Antibody Fv design against a bacterial M15C peptidase

The target is a bacterial protein containing a peptidase M15C domain, and the sequence used here may represent just one domain of it.

Target sequence: MNALLPAFRLALVLALEQANRETVGKFTNFYAWVIFETYRSQTRQDYLYAQGRTRPGSIVTHTKHSRHTERDAADIVWLDRKGRFHWDGPLVLWQILGHAARTYGLEWGGDWSSFVDLPHIQAKAREVP

The binder is an antibody Fv with a heavy chain (HC) and a light chain (LC), each numbered sequentially.

Starting design: VH: EVQLVESGGGLVQPGGSLRLSCAASEFTYGKKIMSWVRQAPGKGLEWVSVINKTGKTYYADSVKGRFTISRDNSKNTLYLQMNSLRAEDTGVYYCARLDKNYLDYWGQGTLVTVSS VL: DIQMTQSPSSLSASVGDRVTITCQASQDISNKLNWYQQKPGKAPKLLIFDANNLHTGVPSRFSASGSGTDFTFTISSLQPEDIATYYCHQAPGDRMTFGQGTRLEIK

In silico complex, binder last:
């Protein structure tokens, strides 16, 4: 959580709160949507690289370093009532997550046209802190 | 950095079977979308198969019904089970990671030779 | 399936030359075209994704452009380590295809 971009973190927390509200009680073994892994998307890397070159601002990505690297992507999975992580489940379950992500201006990998990535949520390229 | 190492290649007769493995030596987190790509000697790259994060599998028409992609998350290992092998299946087999619509990390490959 | 046709199939150039390779898709693929480099005896390596975005760590002498069906890959000043076969690639829907490759040699 601490490695996430502040704006992305806020939107993600709100999206997960909504997804949890809309999912609870609707699926037998569902307990909660949780962040499994966070990372930096390639879209974010390209955006930072353009700064101070084709966009205004200071150059920040000469020799990429992760000290204050802000992550703008996450894999979200669901916990069962025994605390086990799950990547399975019906599409209608995952669509609740996707709807919440879109509501808060996030990109959902389930909307991709190629080799869909249901756990994946990321910031859109134009949402820079 | 992601590192991928294929193994299990070898010489096999037509109609035989072989199982390839791909171990990820430097990433221990979660499931990734993974692919197999092959290359016949002196030829170009040919996509073989994908397994996504939820376990859904995809195959090129040339291998559908004969090849099975799978993984064992406890061992962080990707597999390709190849059955009913044919001479045209000969080539170097690479495992690679798919990020959205492009293959950003590749293993070094393992050679499969199907010959009488 | 979408067919990807690269031109030329091979070329020779001198160190310092500008090198251009083209890729033509059989139908509109928007900007969803990627470029890979495969050095002799090695695995392929991603250079450029989504038509014109350099992958992390790729030297700035590499660039690409295009959309729709016609795409161009350029090396602005050829270096000895650029000897390789270059492939274009796309992945619409639930399948992928690669171009046939362009073999680049140093004179």
């Amino acid at each position: 959580m601490n490695a996430l971009l502040p704006a992305f973190r806020l939107a993600l927390v709100l999206a997960l709160e909504q997804a949890n509200r809309e999912t609870v009680g609707k699926f037998t073994n569902f307990y909660a949507w949780v962040i499994f892994e966070t990372y930096r998307s390639q879209t974010r890397q390209d955006y930072l690289y353009a700064q101070g070159r084709t966009r205004p601002g200071s150059i920040v990505t000469h020799t990429k370093h992760s000290r204050h690297t802000e992550r703008d992507a996450a894999d979200i999975v669901w916990l069962d009532r025994k605390g086990r992580f799950h990547w399975d489940g019906p599409l209608v379950l995952w669509q609740i997550l996707g709807h919440a992500a879109r509501t808060y201006g996030l990109e959902w990998g389930g909307d991709w046209s190629s080799f869909v990535d249901l756990p994946h949520i990321q910031a859109k390229a134009r949402e820079v802190p | 950095e992601v590192q991928l190492v294929e193994s299990g290649g070898g010489l096999v007769q037509p109609g035989g079977s072989l199982r390839l493995s791909c171990a990820a030596s430097e990433f221990t987190y979660g499931k990734k979308i993974m692919s197999w790509v092959r290359q016949a000697p002196g030829k170009g790259l040919e996509w073989v198969s994908v397994i996504n994060k939820t376990g859904k599998t995809y195959y090129a028409d040339s291998v559908k019904g004969r090849f099975t992609i799978s993984r064992d998350n406890s061992k962080n290992t990707l597999y390709l089970q190849m059955n009913s092998l044919r001479a045209e299946d000969t080539g170097v087999y690479y495992c690679a990671r798919l990020d959205k619509n492009y293959l950003d990390y590749w293993g070094q490959g393992t050679l499969v030779t199907v010959s009488s | 399936d979408i067919q990807m046709t690269q031109s030329p199939s091979s070329l020779s150039a001198s160190v310092g030359d500008r090198v251009t390779i083209t890729c033509q898709a059989s139908q509109d693929i928007s900007n969803k075209l990627n470029w890979y480099q495969q050095k002799p005896g090695k695995a392929p390596k991603l250079l450029i994704f989504d038509a014109n975005n350099l992958h992390t760590g790729v030297p700035s002498r590499f660039s690409a452009s295009g959309s729709g069906t016609d795409f161009t890959f350029t090396i602005s000043s050829l270096q000895p380590e650029d000897i390789a076969t270059y492939y274009c690639h796309q992945a619409p829907g639930d399948r992928m295809t690669f171009g046939q490759g362009t073999r680049l040699e140093i004179k």

The site centers on a target loop running from Trp112 to Pro119, where Phe115 is surrounded by both antibody chains. Target Trp87, several acidic residues and the stretch from Gln42 to Asp46 also take part. Every structure, and every gain, loss or lack of change described here, is a computational estimate rather than a measurement.

The first mutant is LC D94I, in CDR-L3, where the aspartate only grazes target Phe115. Predicted affinity decreases sharply, and the starting design remains the running best. The complex can no longer be modelled reliably. So slight a contact does not explain the loss, though this loop position may need a polar side chain.

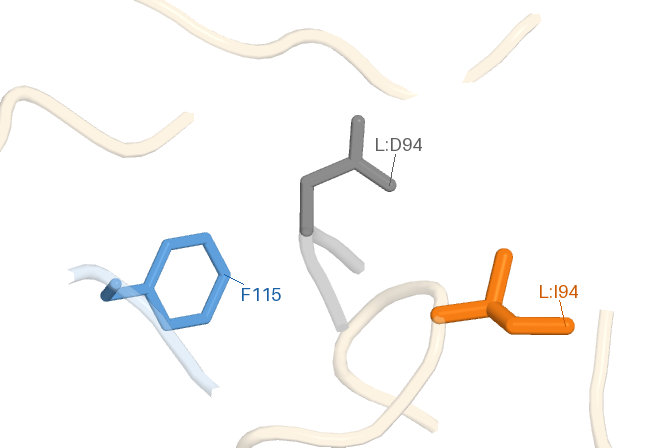
LC D94I is overlaid on the earlier pose near target Phe115, with the old side chain gray, the new one orange and target residues blue. In every panel, a dashed line is a polar contact in that particular model; the text goes by what most predictions agree on, which may be fewer bonds.

HC K31A shortens a CDR-H1 lysine that lies against target Trp87. This mutant is predicted to bind more tightly and becomes the running best. The alanine touches Trp87 and Asp75 only lightly. Elsewhere, LC Asp94 gains a hydrogen bond to the backbone of target Phe115, while LC Gly93 loses one. Removing a long, charged side chain that forms no salt bridge may let the interface settle.

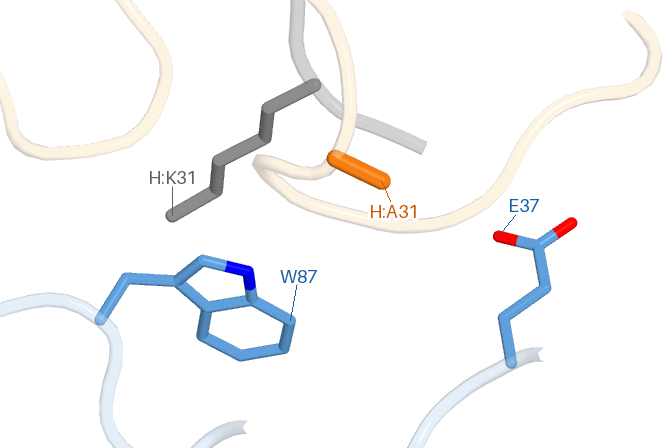
HC K31A is shown with target Glu37 and Trp87.

HC Y102V replaces a CDR-H3 tyrosine that brushes target Thr43. The change is predicted to be strongly deleterious and is dropped. No dependable model of the complex emerges. The tyrosine's faint contact cannot account for this, but its ring may support the loop or the pairing of the two chains.

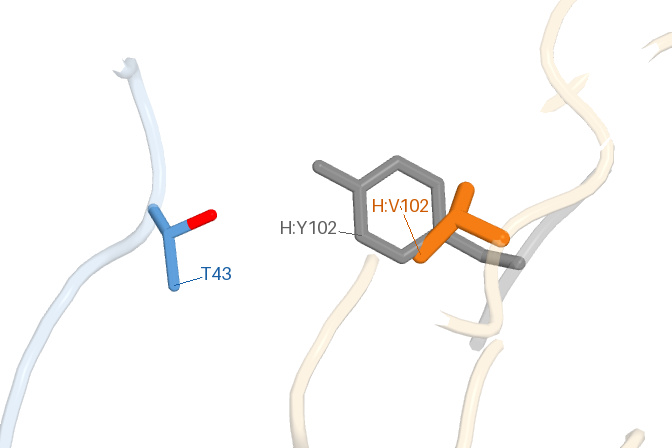
HC Y102V is overlaid on the earlier pose near target Thr43.

Next comes HC T54Q + LC P92H. The CDR-H2 threonine rests against target Trp87, Leu118 and Pro119, while the CDR-L3 proline just reaches Ser114. Predicted affinity increases, and both changes are carried forward. The glutamine keeps the Leu118 contact and hydrogen bonds to the Trp87 backbone, and the histidine skims Ser113 and Ser114. HC Asn52 and LC Ala91 lose hydrogen bonds to the target loop. Glutamine's longer reach is a plausible benefit, but neither change is tested alone.

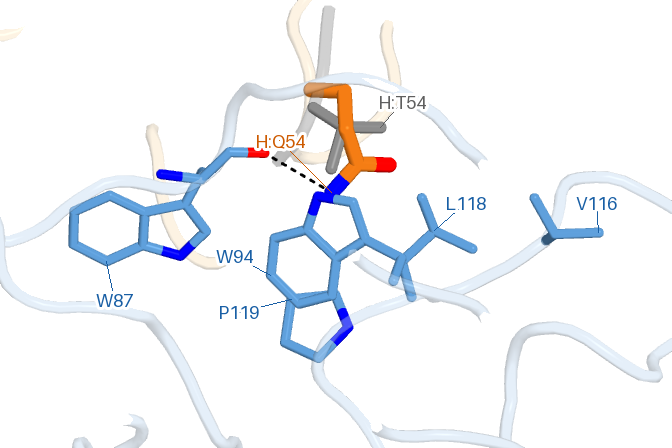
HC T54Q is shown with target Trp87, Trp94, Val116, Leu118 and Pro119.

In HC Y102F + LC R95E, the original residues make only glancing contacts, the tyrosine now with target Gln42 and the arginine with Phe115. The pair is predicted to be neutral, so the running best stands. The phenylalanine sits against Gln42, and the glutamate stays marginal near Ser114 and Phe115. Compared with valine, this suggests that HC position 102 needs its ring more than its hydroxyl.

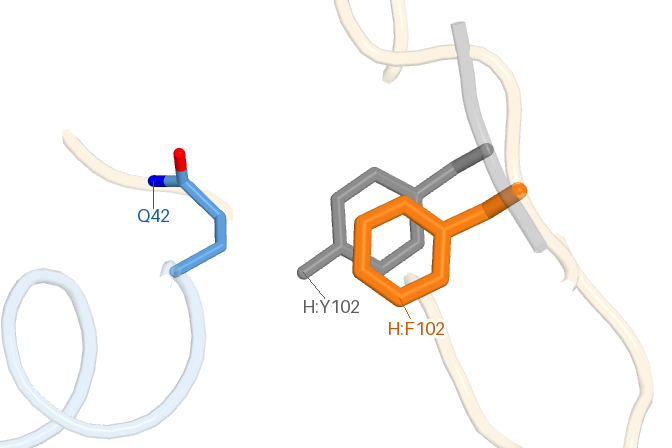
HC Y102F is shown with target Gln42.

HC I33L + LC M96G alters two residues facing the central loop: the isoleucine contacts target Asp117 and the methionine contacts Phe115. This mutant is predicted to bind far more weakly and is discarded. Its placement on the target is uncertain. Glycine probably leaves a hole beside Phe115, although leucine's different branching could also contribute.

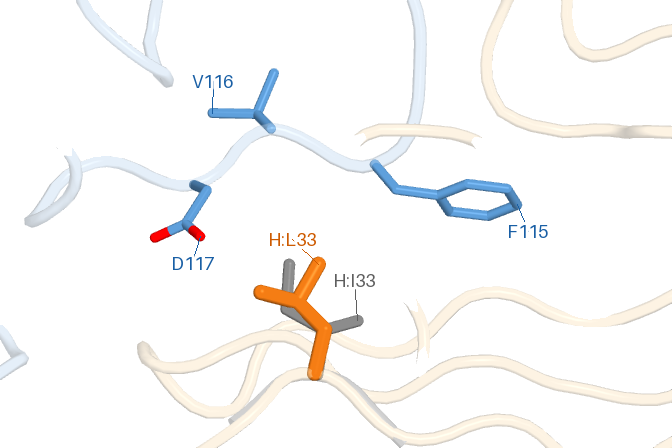
HC I33L is shown with target Phe115, Val116 and Asp117.

HC Y58L changes another neighbor of target Phe115, a CDR-H2 tyrosine that lies against its ring. The change is predicted to weaken binding and is not kept. The leucine makes no lasting target contact, and HC Trp47 and Val50 also lose Phe115, though HC Asn101 gains it. The broad aromatic side chain probably forms a pocket wall that leucine cannot reproduce.

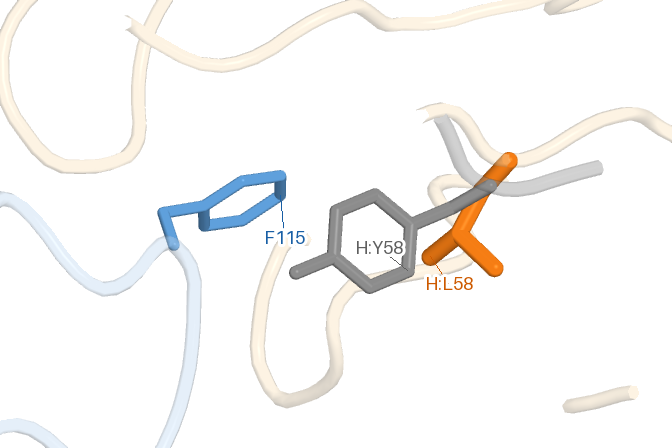
HC Y58L is shown with target Phe115.

HC Q54S + LC D94N replaces the glutamine that bonds to target Trp87 and touches Leu118, along with the aspartate now resting against Phe115. Predicted affinity is about the same, and neither change is adopted. The pose shifts, leaving the serine only loosely in touch with Trp87, Asp88 and Leu118. The asparagine hydrogen bonds to Ser114 and the Phe115 backbone, and LC Ala91 regains its bond to Ser114. Gains and losses may cancel. Given the isoleucine result, polarity seems to matter more than charge at LC position 94.

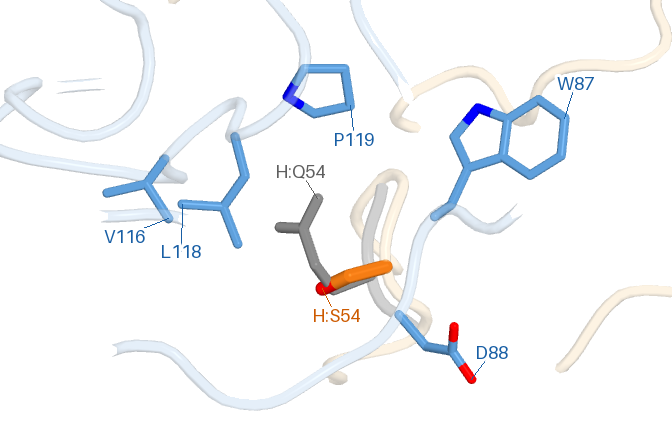
HC Q54S is shown with target Trp87, Asp88, Val116, Leu118 and Pro119.

HC K100D reverses the charge of a CDR-H3 lysine that forms a salt bridge with target Glu107 and lies along Trp112. Predicted affinity decreases, so the lysine stays. The aspartate holds no stable target contact, and the pose moves, with HC Asp99 pairing with target Arg67. A short acidic side chain probably cannot cover Trp112 and may be repelled by Glu107.

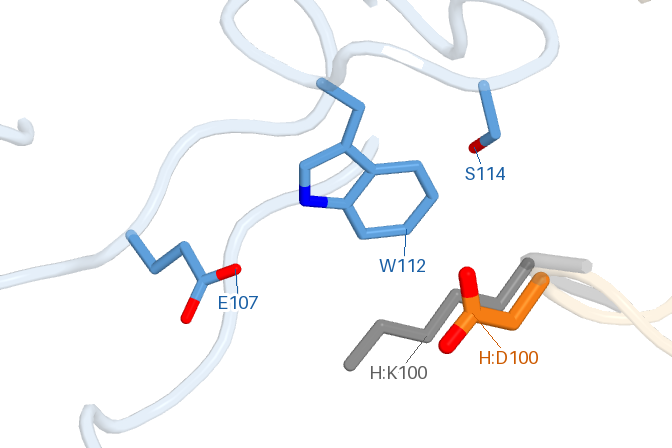
HC K100D is shown with target Glu107, Trp112 and Ser114.

HC K32R + HC K100H changes that same lysine, together with a CDR-H1 lysine that forms a salt bridge with target Glu37. The pair is predicted to strengthen binding and gives the new running best. The arginine preserves the Glu37 bridge, while the histidine gives up Glu107 but still rests against Trp112. In the shifted pose, HC Ala31 meets Trp87 and LC Ala91 bonds to Ser114. Taken with the aspartate result, this suggests that covering Trp112 matters more than pairing with Glu107.

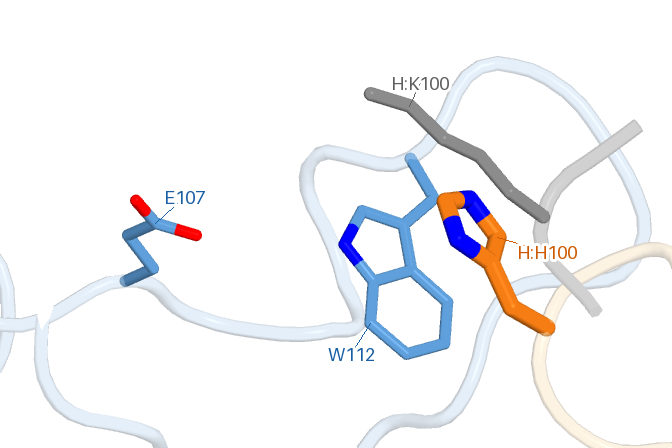
HC K100H is shown with target Glu107 and Trp112.

LC L54F enlarges a CDR-L2 leucine whose backbone hydrogen bonds to that of target Arg44. The change is predicted to be beneficial and is carried forward. The phenylalanine keeps that bond, adds one from its backbone to Thr43, and lies against Arg44 and Asp46. LC Asn52 gains hydrogen bonds to the Asp46 backbone, and the backbone of LC Pro59 bonds to Arg44. The larger, flat side chain probably steadies the loop against this target strand.

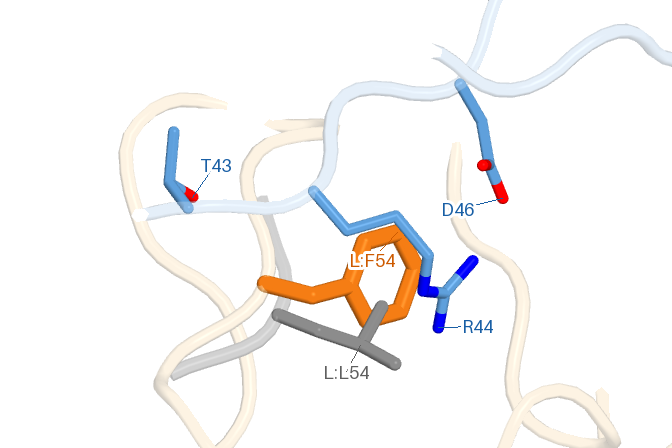
LC L54F is shown with target Thr43, Arg44 and Asp46.

HC R32K returns the arginine paired with target Glu37 to lysine. Predicted affinity is essentially unchanged, and the running best keeps arginine. The lysine forms the same salt bridge, so either positive side chain appears to serve. This points to HC K100H as the likelier source of the earlier paired gain.

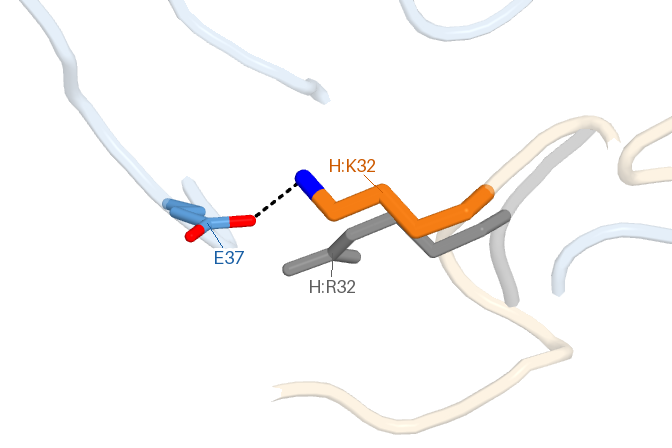
HC R32K is shown with target Glu37.

In HC L98F + LC N52R, the CDR-H3 leucine contacts target Phe115 and the CDR-L2 asparagine hydrogen bonds to the Asp46 backbone. The mutant is predicted to bind more weakly and is set aside. The phenylalanine still contacts Phe115, but the arginine loses Asp46 and merely grazes Thr43. LC Phe62, Ala91 and Asp94 also lose hydrogen bonds to the target. Disrupted strand pairing and crowding around Phe115 are both plausible, and this mutant cannot separate them.

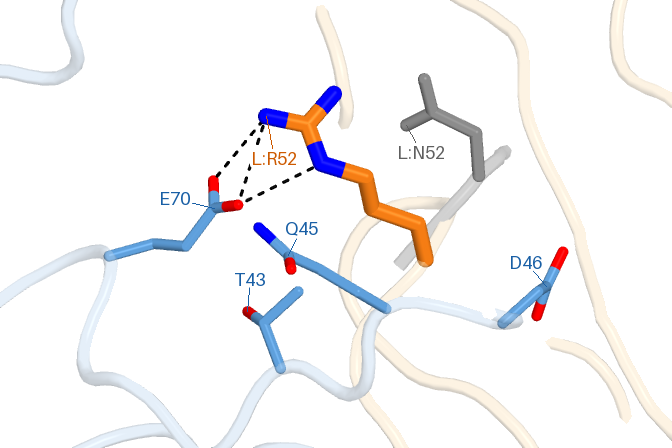
LC N52R is shown with target Thr43, Gln45, Asp46 and Glu70.

HC Q54S + LC F54L shortens the glutamine at target Trp87 and Leu118 and replaces the phenylalanine lying along Thr43, Arg44 and Asp46. Predicted affinity decreases, and the running best is unchanged. The pose shifts, the serine makes only faint contacts, and the leucine leaves the strand to brush Glu70. LC Asn52 and Asn53 lose their bonds to Asp46 and Gln45. Undoing LC L54F probably explains much of the loss, since that change helps on its own, but the serine may share responsibility.

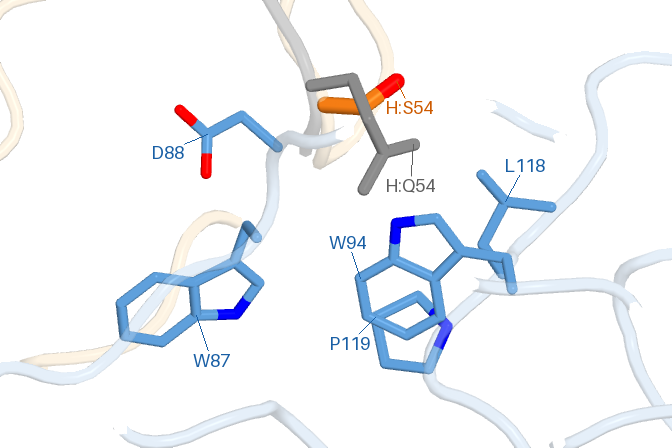
HC Q54S is shown with target Trp87, Asp88, Trp94, Leu118 and Pro119.

The best design overall carries HC K31A + HC K32R + HC T54Q + HC K100H + LC L54F + LC P92H. It is predicted to bind much more tightly than the starting design, and its interface is modelled with confidence.

Final design: VH: EVQLVESGGGLVQPGGSLRLSCAASEFTYGARIMSWVRQAPGKGLEWVSVINKQGKTYYADSVKGRFTISRDNSKNTLYLQMNSLRAEDTGVYYCARLDHNYLDYWGQGTLVTVSS VL: DIQMTQSPSSLSASVGDRVTITCQASQDISNKLNWYQQKPGKAPKLLIFDANNFHTGVPSRFSASGSGTDFTFTISSLQPEDIATYYCHQAHGDRMTFGQGTRLEIK

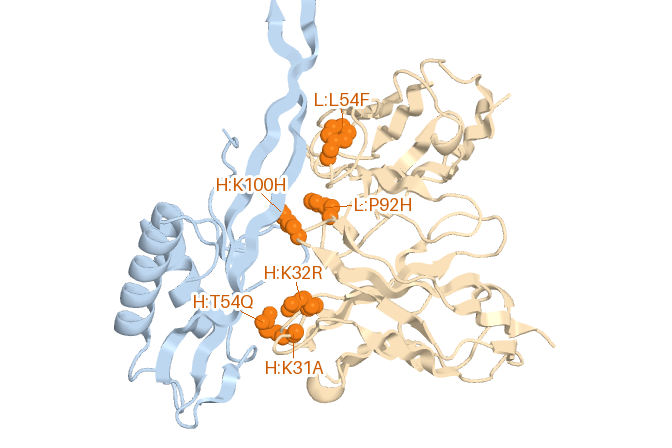
The final complex is shown with the target pale blue, the binder pale orange and side chains that differ from the start as orange spheres.

For this target, the predictions favor a hydrophobic pocket around Phe115, built from HC Val50, Tyr58 and Leu98 and LC Met96, with a small polar residue at LC 94 bonding to the target backbone. They favor an aromatic residue at LC 54 and asparagine at LC 52 along target Thr43 to Asp46. Positive side chains suit the acidic patches: arginine or lysine at HC 32 for Glu37, and the untested HC Lys53 for Asp75 and Asp117. The preferred design also has a small residue at HC 31, glutamine at HC 54 beside Trp87, histidine at HC 100 against Trp112, and an aromatic ring at HC 102. The predictions argue against shrinking the walls of the Phe115 pocket, placing an acid at HC 100, or putting branched aliphatic residues at LC 94 or HC 102, where even a faint target contact does not make a position safe to change.